# Molecular recognition of a bacterial RNA pyrophosphohydrolase by a minibinder

The target was a bacterial RNA pyrophosphohydrolase.

Target sequence: MSDNKVNLPLRNGVGIVVLNKDNKVFVAKRIDNQKNFWQMPQGGVDKGEDYLTAAYRELEEETSIKNVELIKECDGLISYELPKNLLGIIWKGKYRGQEQKWFIMRFLGQDNEIDIKTKHPEFSEWKWIDLENITDLVVDFKLHVYKDVKEKVKEILN

Starting binder sequence: MELELTPEERALLRKDPFYQETKKIPEDMSLNAAIDIVYEADLQFLIRLARRYVAAGGDLSSERGREILAAIADYRRLLAERRAKAAQ

Here is the predicted structure of the unmutated complex.
Amino acid sequence: MSDNKVNLPLRNGVGIVVLNKDNKVFVAKRIDNQKNFWQMPQGGVDKGEDYLTAAYRELEEETSIKNVELIKECDGLISYELPKNLLGIIWKGKYRGQEQKWFIMRFLGQDNEIDIKTKHPEFSEWKWIDLENITDLVVDFKLHVYKDVKEKVKEILN
Amino acid sequence: MELELTPEERALLRKDPFYQETKKIPEDMSLNAAIDIVYEADLQFLIRLARRYVAAGGDLSSERGREILAAIADYRRLLAERRAKAAQ
């Protein structure tokens, strides 16, 4: 059973760092999750869709945020793999993990433009947090992803 | 789970009621919600595995018994940490 799962593909996705005027990071909590499991916006790339298009689409679909400026498309892809006990279960067993293109964007609007009560709501709550705290949000096998992202944002911010 | 299961134990896992609930996890469920379901299923399976081991005459102080109990303790700690984080 587990041997067949190591040949599964990686899910192709995007992740978005959204910074406000104070360089705080947008995070949100999924409706279908326990309280206080916060995440940055992320989602899959549709067939034939380029990464930047997917990033804008996912961000708007989840948060209604449109008023952003792209600061940087991070170099390369960042991947993580599921631990063995999650293989075959997560994503209906289609993928062994994800590989993600990360984007850093500046939010140019006011907070009242953010609306998580979208047509198909994904989030129940959102907030701005300090960049230093984003690595506290993630499960252990994703920790290196958020560490990489934190360092890339630090390189951009003075 | 980090505990290596024998082929017999894997067959028991596939029939376990909590493991069967993991088959109902939708593709689009958040990773954190899905992790909690799977970790709980693993914990409940391991508890039943320990009970089966003892019922078959196994000694929980043996190497295998200690491995099973350590796995149970690991999952209890992980779930407790996730509950504490979720309550903040």

All structures and effects described here came from computation, and none was measured in an experiment.

## The approach to helix 3 and its first turn

Step 1, asparagine 32 to tyrosine in the binder's helix 3, was strongly disfavored by the calculation. Asn32 had rested against target Phe37, whereas the variant could not be placed reliably on the target. The site may have lacked room for an aromatic ring. The starting design remained the baseline, the best design so far.

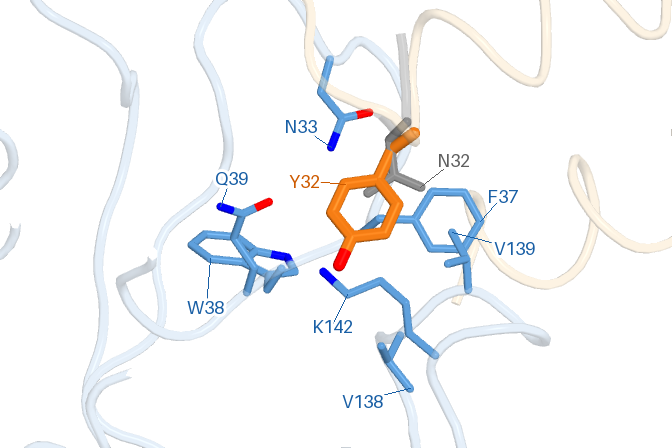
Asparagine 32 to tyrosine near target Asn33, Phe37 and Val139, with the old side chain gray, the new one orange and target residues blue. Throughout, dashed lines are the polar contacts of just the one model drawn; the text follows the consensus of the predictions, so the two can differ.

Step 2 combined lysine 23 to arginine, in helix 2, with proline 26 to valine, in the following loop. The calculation strongly disfavored the pair. Binder Lys23 had made a backbone hydrogen bond to target Lys92, which Pro26 only grazed. No dependable complex emerged. Losing proline's rigidity may have unsettled the loop, but neither substitution was tested alone.

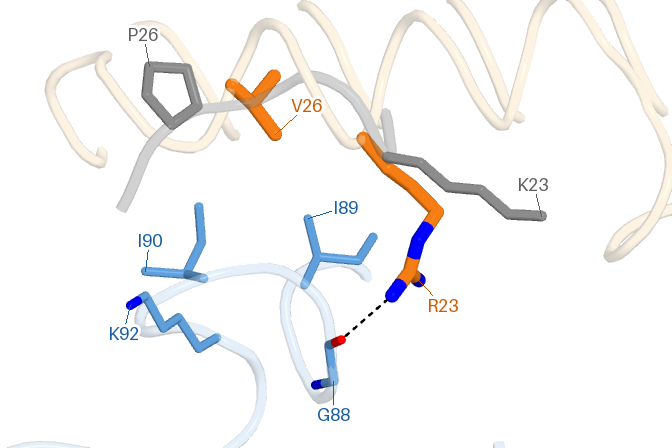
Lysine 23 to arginine and proline 26 to valine, with target Ile89, Ile90 and Lys92.

In step 3, aspartate 28 to glutamine in the loop and alanine 33 to lysine in helix 3 together made little difference and were not kept. Binder Gln28 preserved the backbone hydrogen bond to target Arg30. Lys33 gave up alanine's backbone bond to target Asn33 and merely brushed target Asp32. New contacts with the target's amino terminus may have offset lost packing on its Ile90 and Val139.

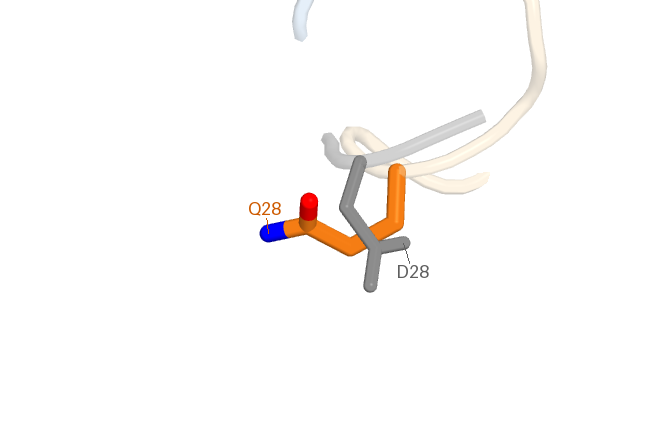
Aspartate 28 to glutamine, with no target residue near enough to be drawn.

Alanine 33 to glutamate, step 4, was plainly disfavored. The bond to target Asn33 again disappeared, as did the packing of binder Leu31 on target Ile90, and Glu33 only skimmed target Asp32 and Gln34. Since the lysine variant had tolerated both losses, repulsion between the glutamate and Asp32 was a likelier explanation.

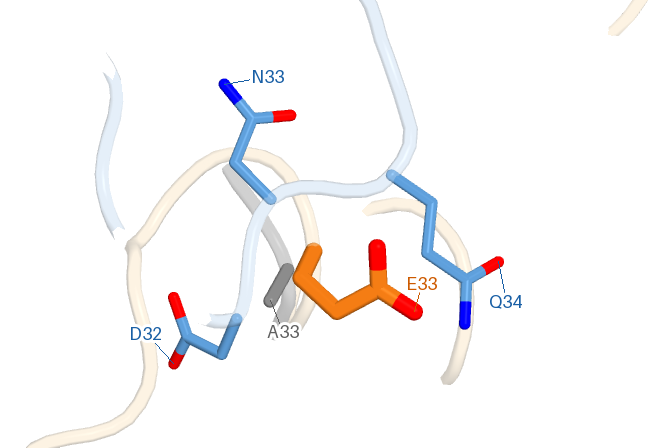
Alanine 33 to glutamate beside target Asp32, Asn33 and Gln34.

Step 5 paired serine 30 to leucine with alanine 33 to tyrosine, and was strongly disfavored by the calculation. Binder Ser30, just before helix 3, had packed on target Arg30 and hydrogen-bonded to target Asp32. The variant found no convincing position. Leucine lacks serine's hydroxyl, and either larger side chain could have crowded this polar edge.

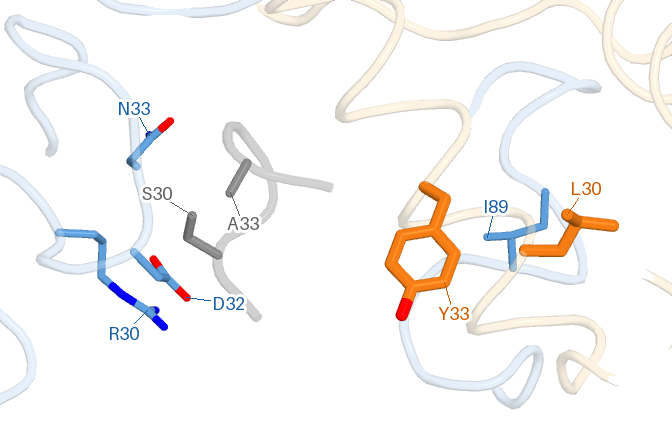
Serine 30 to leucine and alanine 33 to tyrosine, overlaid on the baseline pose with target Arg30, Asp32 and Asn33.

## The aromatic patch and its rim

The substitutions in step 6, asparagine 32 to phenylalanine and, in helix 4, arginine 82 to glutamine, were heavily disfavored. Both original residues had packed on target Phe37. Phe32 now reached target Lys35 and Val139 as well, but Gln82 scarcely met the target, and binder Arg83 came close to the like-charged Lys35. The individual effects were unresolved, although the result echoed that of tyrosine at position 32.

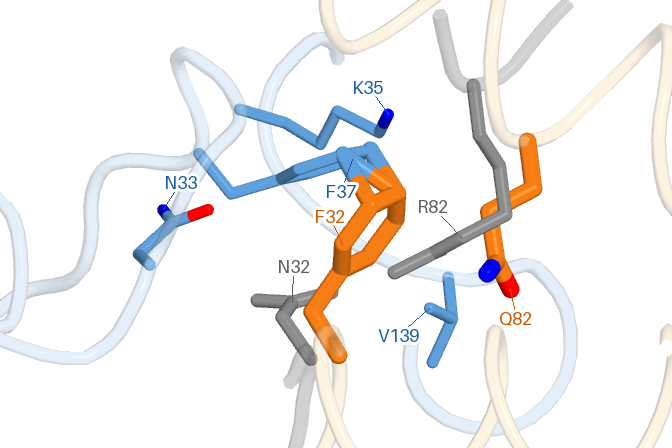
Asparagine 32 to phenylalanine and arginine 82 to glutamine around target Lys35, Phe37 and Val139.

Step 7 changed glutamate 27 to aspartate in the loop and leucine 31 to glutamine in helix 3. The calculation weighed heavily against it. Binder Glu27 had lain along target Trp91, Lys92 and Lys94, forming a salt bridge with the last, while Leu31 had packed on target Tyr80, Ile90 and Phe141. The variant's placement was uncertain. A shorter acid might have fallen short, and an amide probably suited the hydrophobic patch poorly.

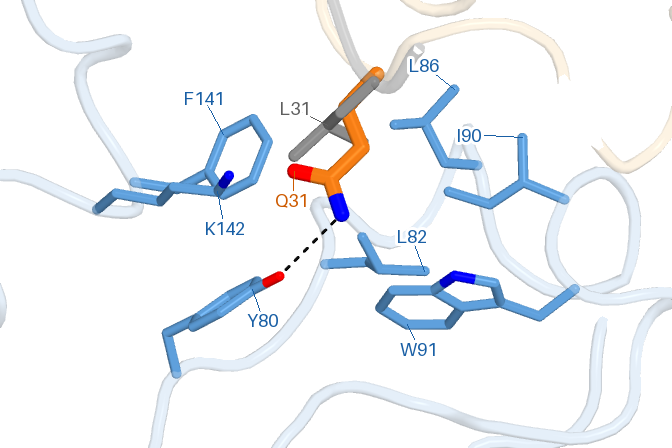
Leucine 31 to glutamine among target Tyr80, Ile90, Trp91 and Phe141.

Leucine 31 to glutamate with alanine 87 to asparagine, step 8, was also strongly disfavored. Binder position 87, in helix 4, made no lasting contact in either form. Glu31 stayed in the patch, hydrogen-bonding to target Tyr80 and forming a salt bridge with target Lys142, while binder Glu27 lost its bridge to Lys94. The new bonds probably did not repay the cost of removing a carboxylate from water.

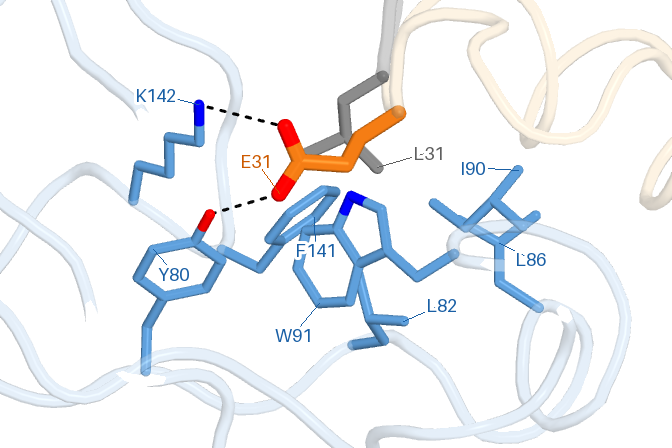
Leucine 31 to glutamate, with target Tyr80, Trp91, Phe141 and Lys142.

Step 9, arginine 83 to aspartate in helix 4, was plainly favored by the calculation. Binder Arg83 had held no steady contact, whereas Asp83 formed a salt bridge with target Lys35. Reversing the charge apparently turned a potential repulsion into an attraction, with no other contact changing. This variant became the baseline.

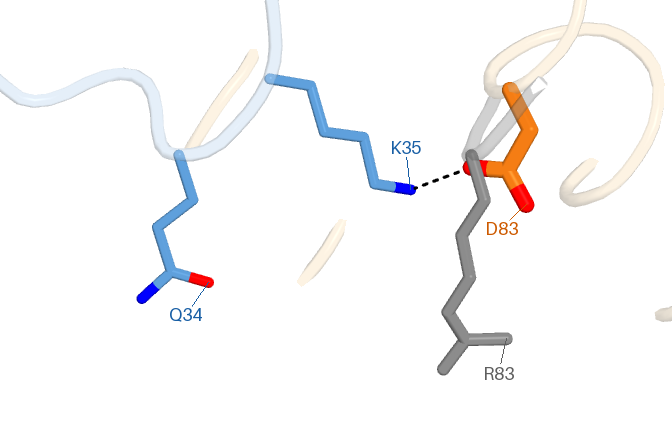
Arginine 83 to aspartate near target Gln34 and Lys35.

In step 10, isoleucine 35 to tryptophan in helix 3 was strongly disfavored. Binder Ile35 had packed on target Val139 and Phe141. The indole kept Phe141 but exchanged Val139 for Pro83 and Leu86, and the backbone bonds from binder Lys23 and Ile25 to target Lys92 vanished. Its bulk seemed to have shifted the binder enough to disturb another part of the interface.

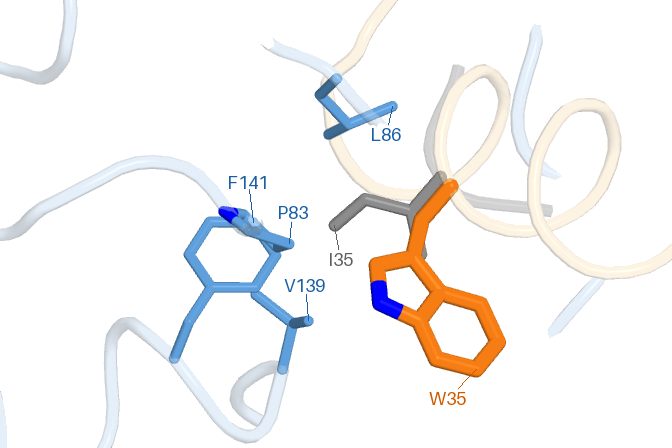
Isoleucine 35 to tryptophan among target Pro83, Leu86, Val139 and Phe141.

## The loop and the start of helix 3

Step 11 introduced asparagine 32 to aspartate and alanine 33 to glutamate, a combination the calculation strongly disfavored. Binder Asp32 still packed on target Phe37. Glu33 hydrogen-bonded to the backbone of target Gln34, where alanine had made only glancing contacts nearby. Hydrogen bonds from binder Ser30 to target Asn33 and from binder Lys85 to target Asp136 were lost. Adjacent acids may have compounded the repulsion suspected in step 4.

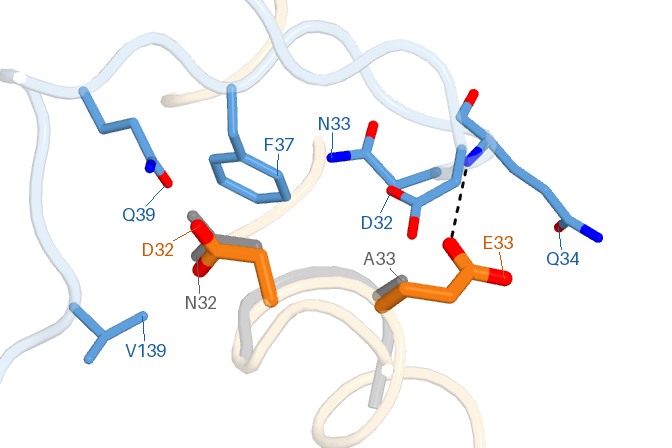
Asparagine 32 to aspartate and alanine 33 to glutamate, with target Asp32, Asn33, Gln34 and Phe37.

Two loop substitutions, isoleucine 25 to glutamate and methionine 29 to glutamate, were sharply disfavored in step 12. Binder Ile25 had made a backbone bond to target Lys92, and Met29 had lightly touched target Arg30 and Asp32. No reliable arrangement was predicted. Charging two hydrophobic positions may have altered the loop's shape, though the old contacts did not establish a cause.

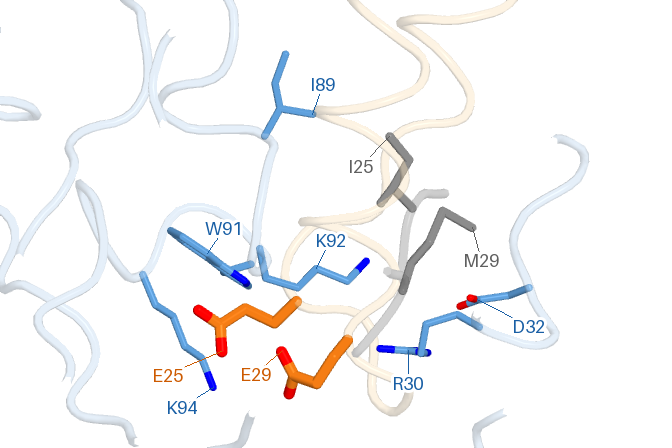
Isoleucine 25 to glutamate and methionine 29 to glutamate, overlaid on the baseline pose with target Arg30, Asp32 and Lys92.

Step 13, serine 30 to leucine with isoleucine 35 to aspartate, was likewise strongly disfavored, and the complex was poorly defined. Leucine removed the binder's hydroxyl beside target Asp32 and Asn33, while aspartate put a charge where isoleucine had met target Val139 and Phe141. Either mismatch could have been responsible.

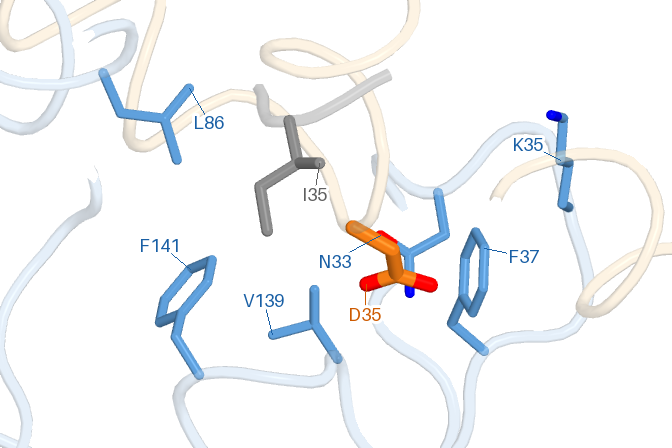
Isoleucine 35 to aspartate, overlaid on the baseline pose with target Phe37, Val139 and Phe141.

Asparagine 32 to aspartate alone, step 14, was essentially neutral and left the baseline unchanged. The similarly shaped acid packed on target Phe37 as before. Size therefore seemed more important than charge here, and the penalty in step 11 pointed to binder Glu33, alone or together with its neighbor.

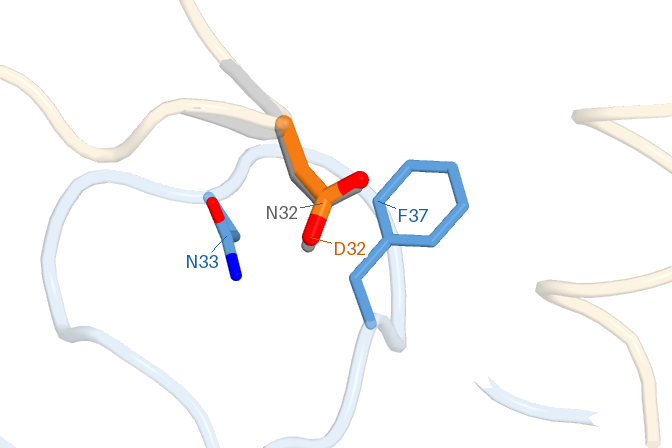
Asparagine 32 to aspartate beside target Asn33 and Phe37.

The calculation was indifferent to step 15, glutamate 2 to tyrosine near the binder's amino terminus with methionine 29 to lysine, and neither was retained. Tyr2 lost glutamate's packing on target Lys84. Lys29 settled against target Asp32 without a salt bridge, while binder Ser30 lost a hydrogen bond to that aspartate. These changes were either minor or canceled out.

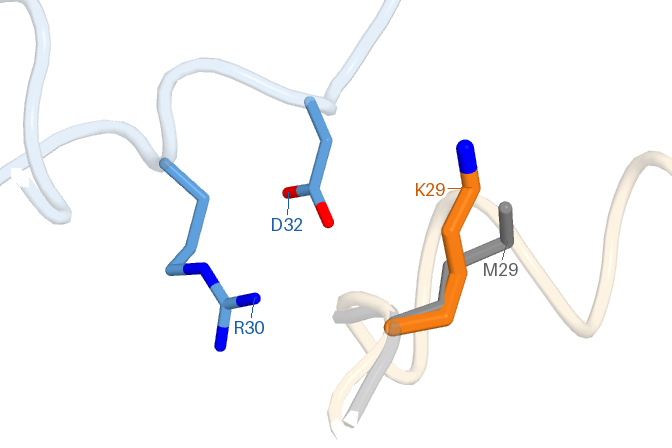
Methionine 29 to lysine near target Arg30 and Asp32.

## Polar contacts around the periphery

Step 16, aspartate 83 to threonine, was plainly disfavored by the calculation. The binder's salt bridge with target Lys35 became a hydrogen bond, and new packing of binder Ala33 on target Asp32 did not compensate. Together with step 9, this suggested that the negative charge itself was valuable, beyond the removal of arginine.

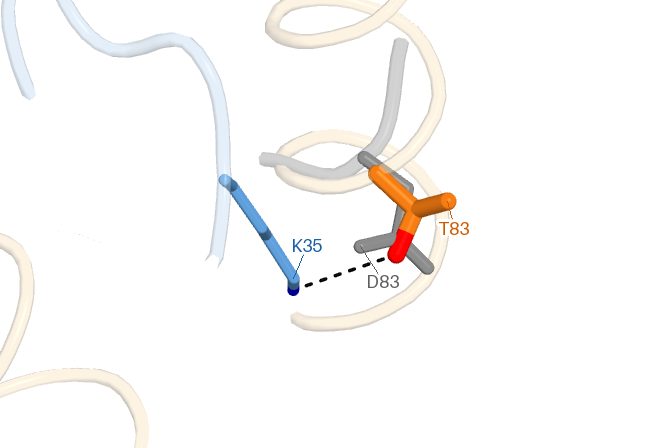
Aspartate 83 to threonine opposite target Lys35.

Glutamate 27 to methionine made no appreciable difference in step 17 and was set aside. Binder Met27 kept the packing on target Trp91 and Lys92 and reached Tyr95, but gave up the salt bridge with Lys94. Binder Asp42 also lost its hydrogen bond to target Asn85. Nonpolar contact from a long side chain apparently could stand in for the charge at position 27.

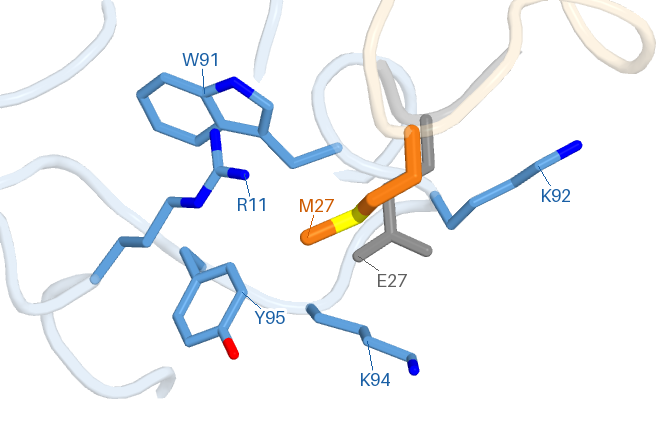
Glutamate 27 to methionine along target Trp91, Lys92, Lys94 and Tyr95.

Step 18 joined aspartate 42 to phenylalanine, in helix 3, with aspartate 83 to glutamate. The pair was plainly favored by the calculation and became the baseline. Binder Phe42 traded the hydrogen bond to target Asn85 for packing on Asn85 and Ile89. Glu83 maintained the bridge to target Lys35, while binder Ser30 lost one bond to target Asp32. Broader hydrophobic coverage and a longer acid were both plausible contributors, and neither was isolated.

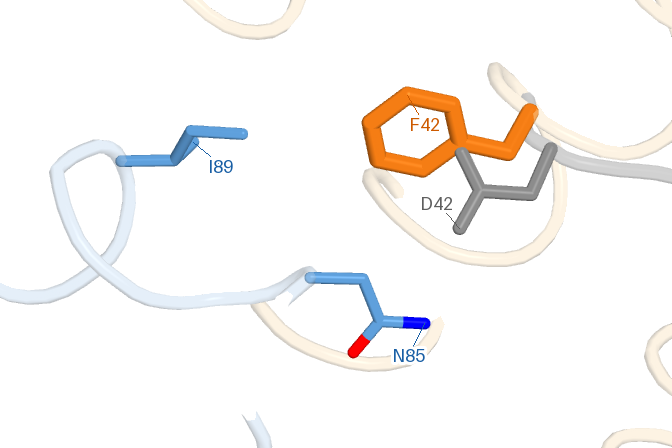
Aspartate 42 to phenylalanine against target Asn85 and Ile89.

## What the target asked of a binder

The best design overall came from step 18 and differed from the start by aspartate 42 to phenylalanine and arginine 83 to glutamate. It was strongly favored over the starting design, and its interface was predicted with confidence.

Final binder sequence: MELELTPEERALLRKDPFYQETKKIPEDMSLNAAIDIVYEAFLQFLIRLARRYVAAGGDLSSERGREILAAIADYRRLLAEREAKAAQ

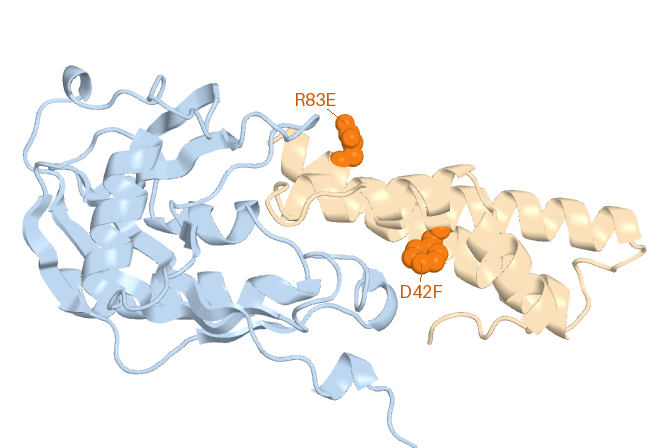
The final complex, with the target pale blue, the binder pale orange and side chains that differ from the start as orange spheres.

The predictions favored a hydrophobic face on helix 3. In the final model, binder Leu31 met target Tyr80 and Trp91, Ile35 met Leu86 and Phe141, and Val38, Tyr39 and Phe42 together covered Asn85, Leu86 and Ile89. Medium aliphatic residues suited positions 31 and 35, whereas the aromatic ring at 42 was favored in combination with Glu83.

Around that face, the calculation preferred an acid at binder position 83, opposite target Lys35, and a compact asparagine or aspartate at 32, against target Phe37. Position 27 accepted a long side chain, either glutamate or methionine. The best design also kept binder Ser30, the packing of Arg82 on target Phe37, and the backbone bonds to target Arg30 and Lys92.

The predictions argued against tryptophan at binder position 35, glutamate at 33, aromatic rings at 32, and a neutral or basic residue in place of the acid at 83. With less certainty, because they came only in paired substitutions, they also discouraged polar residues at 31 or 35, leucine at 30, and acids placed together at 25 and 29.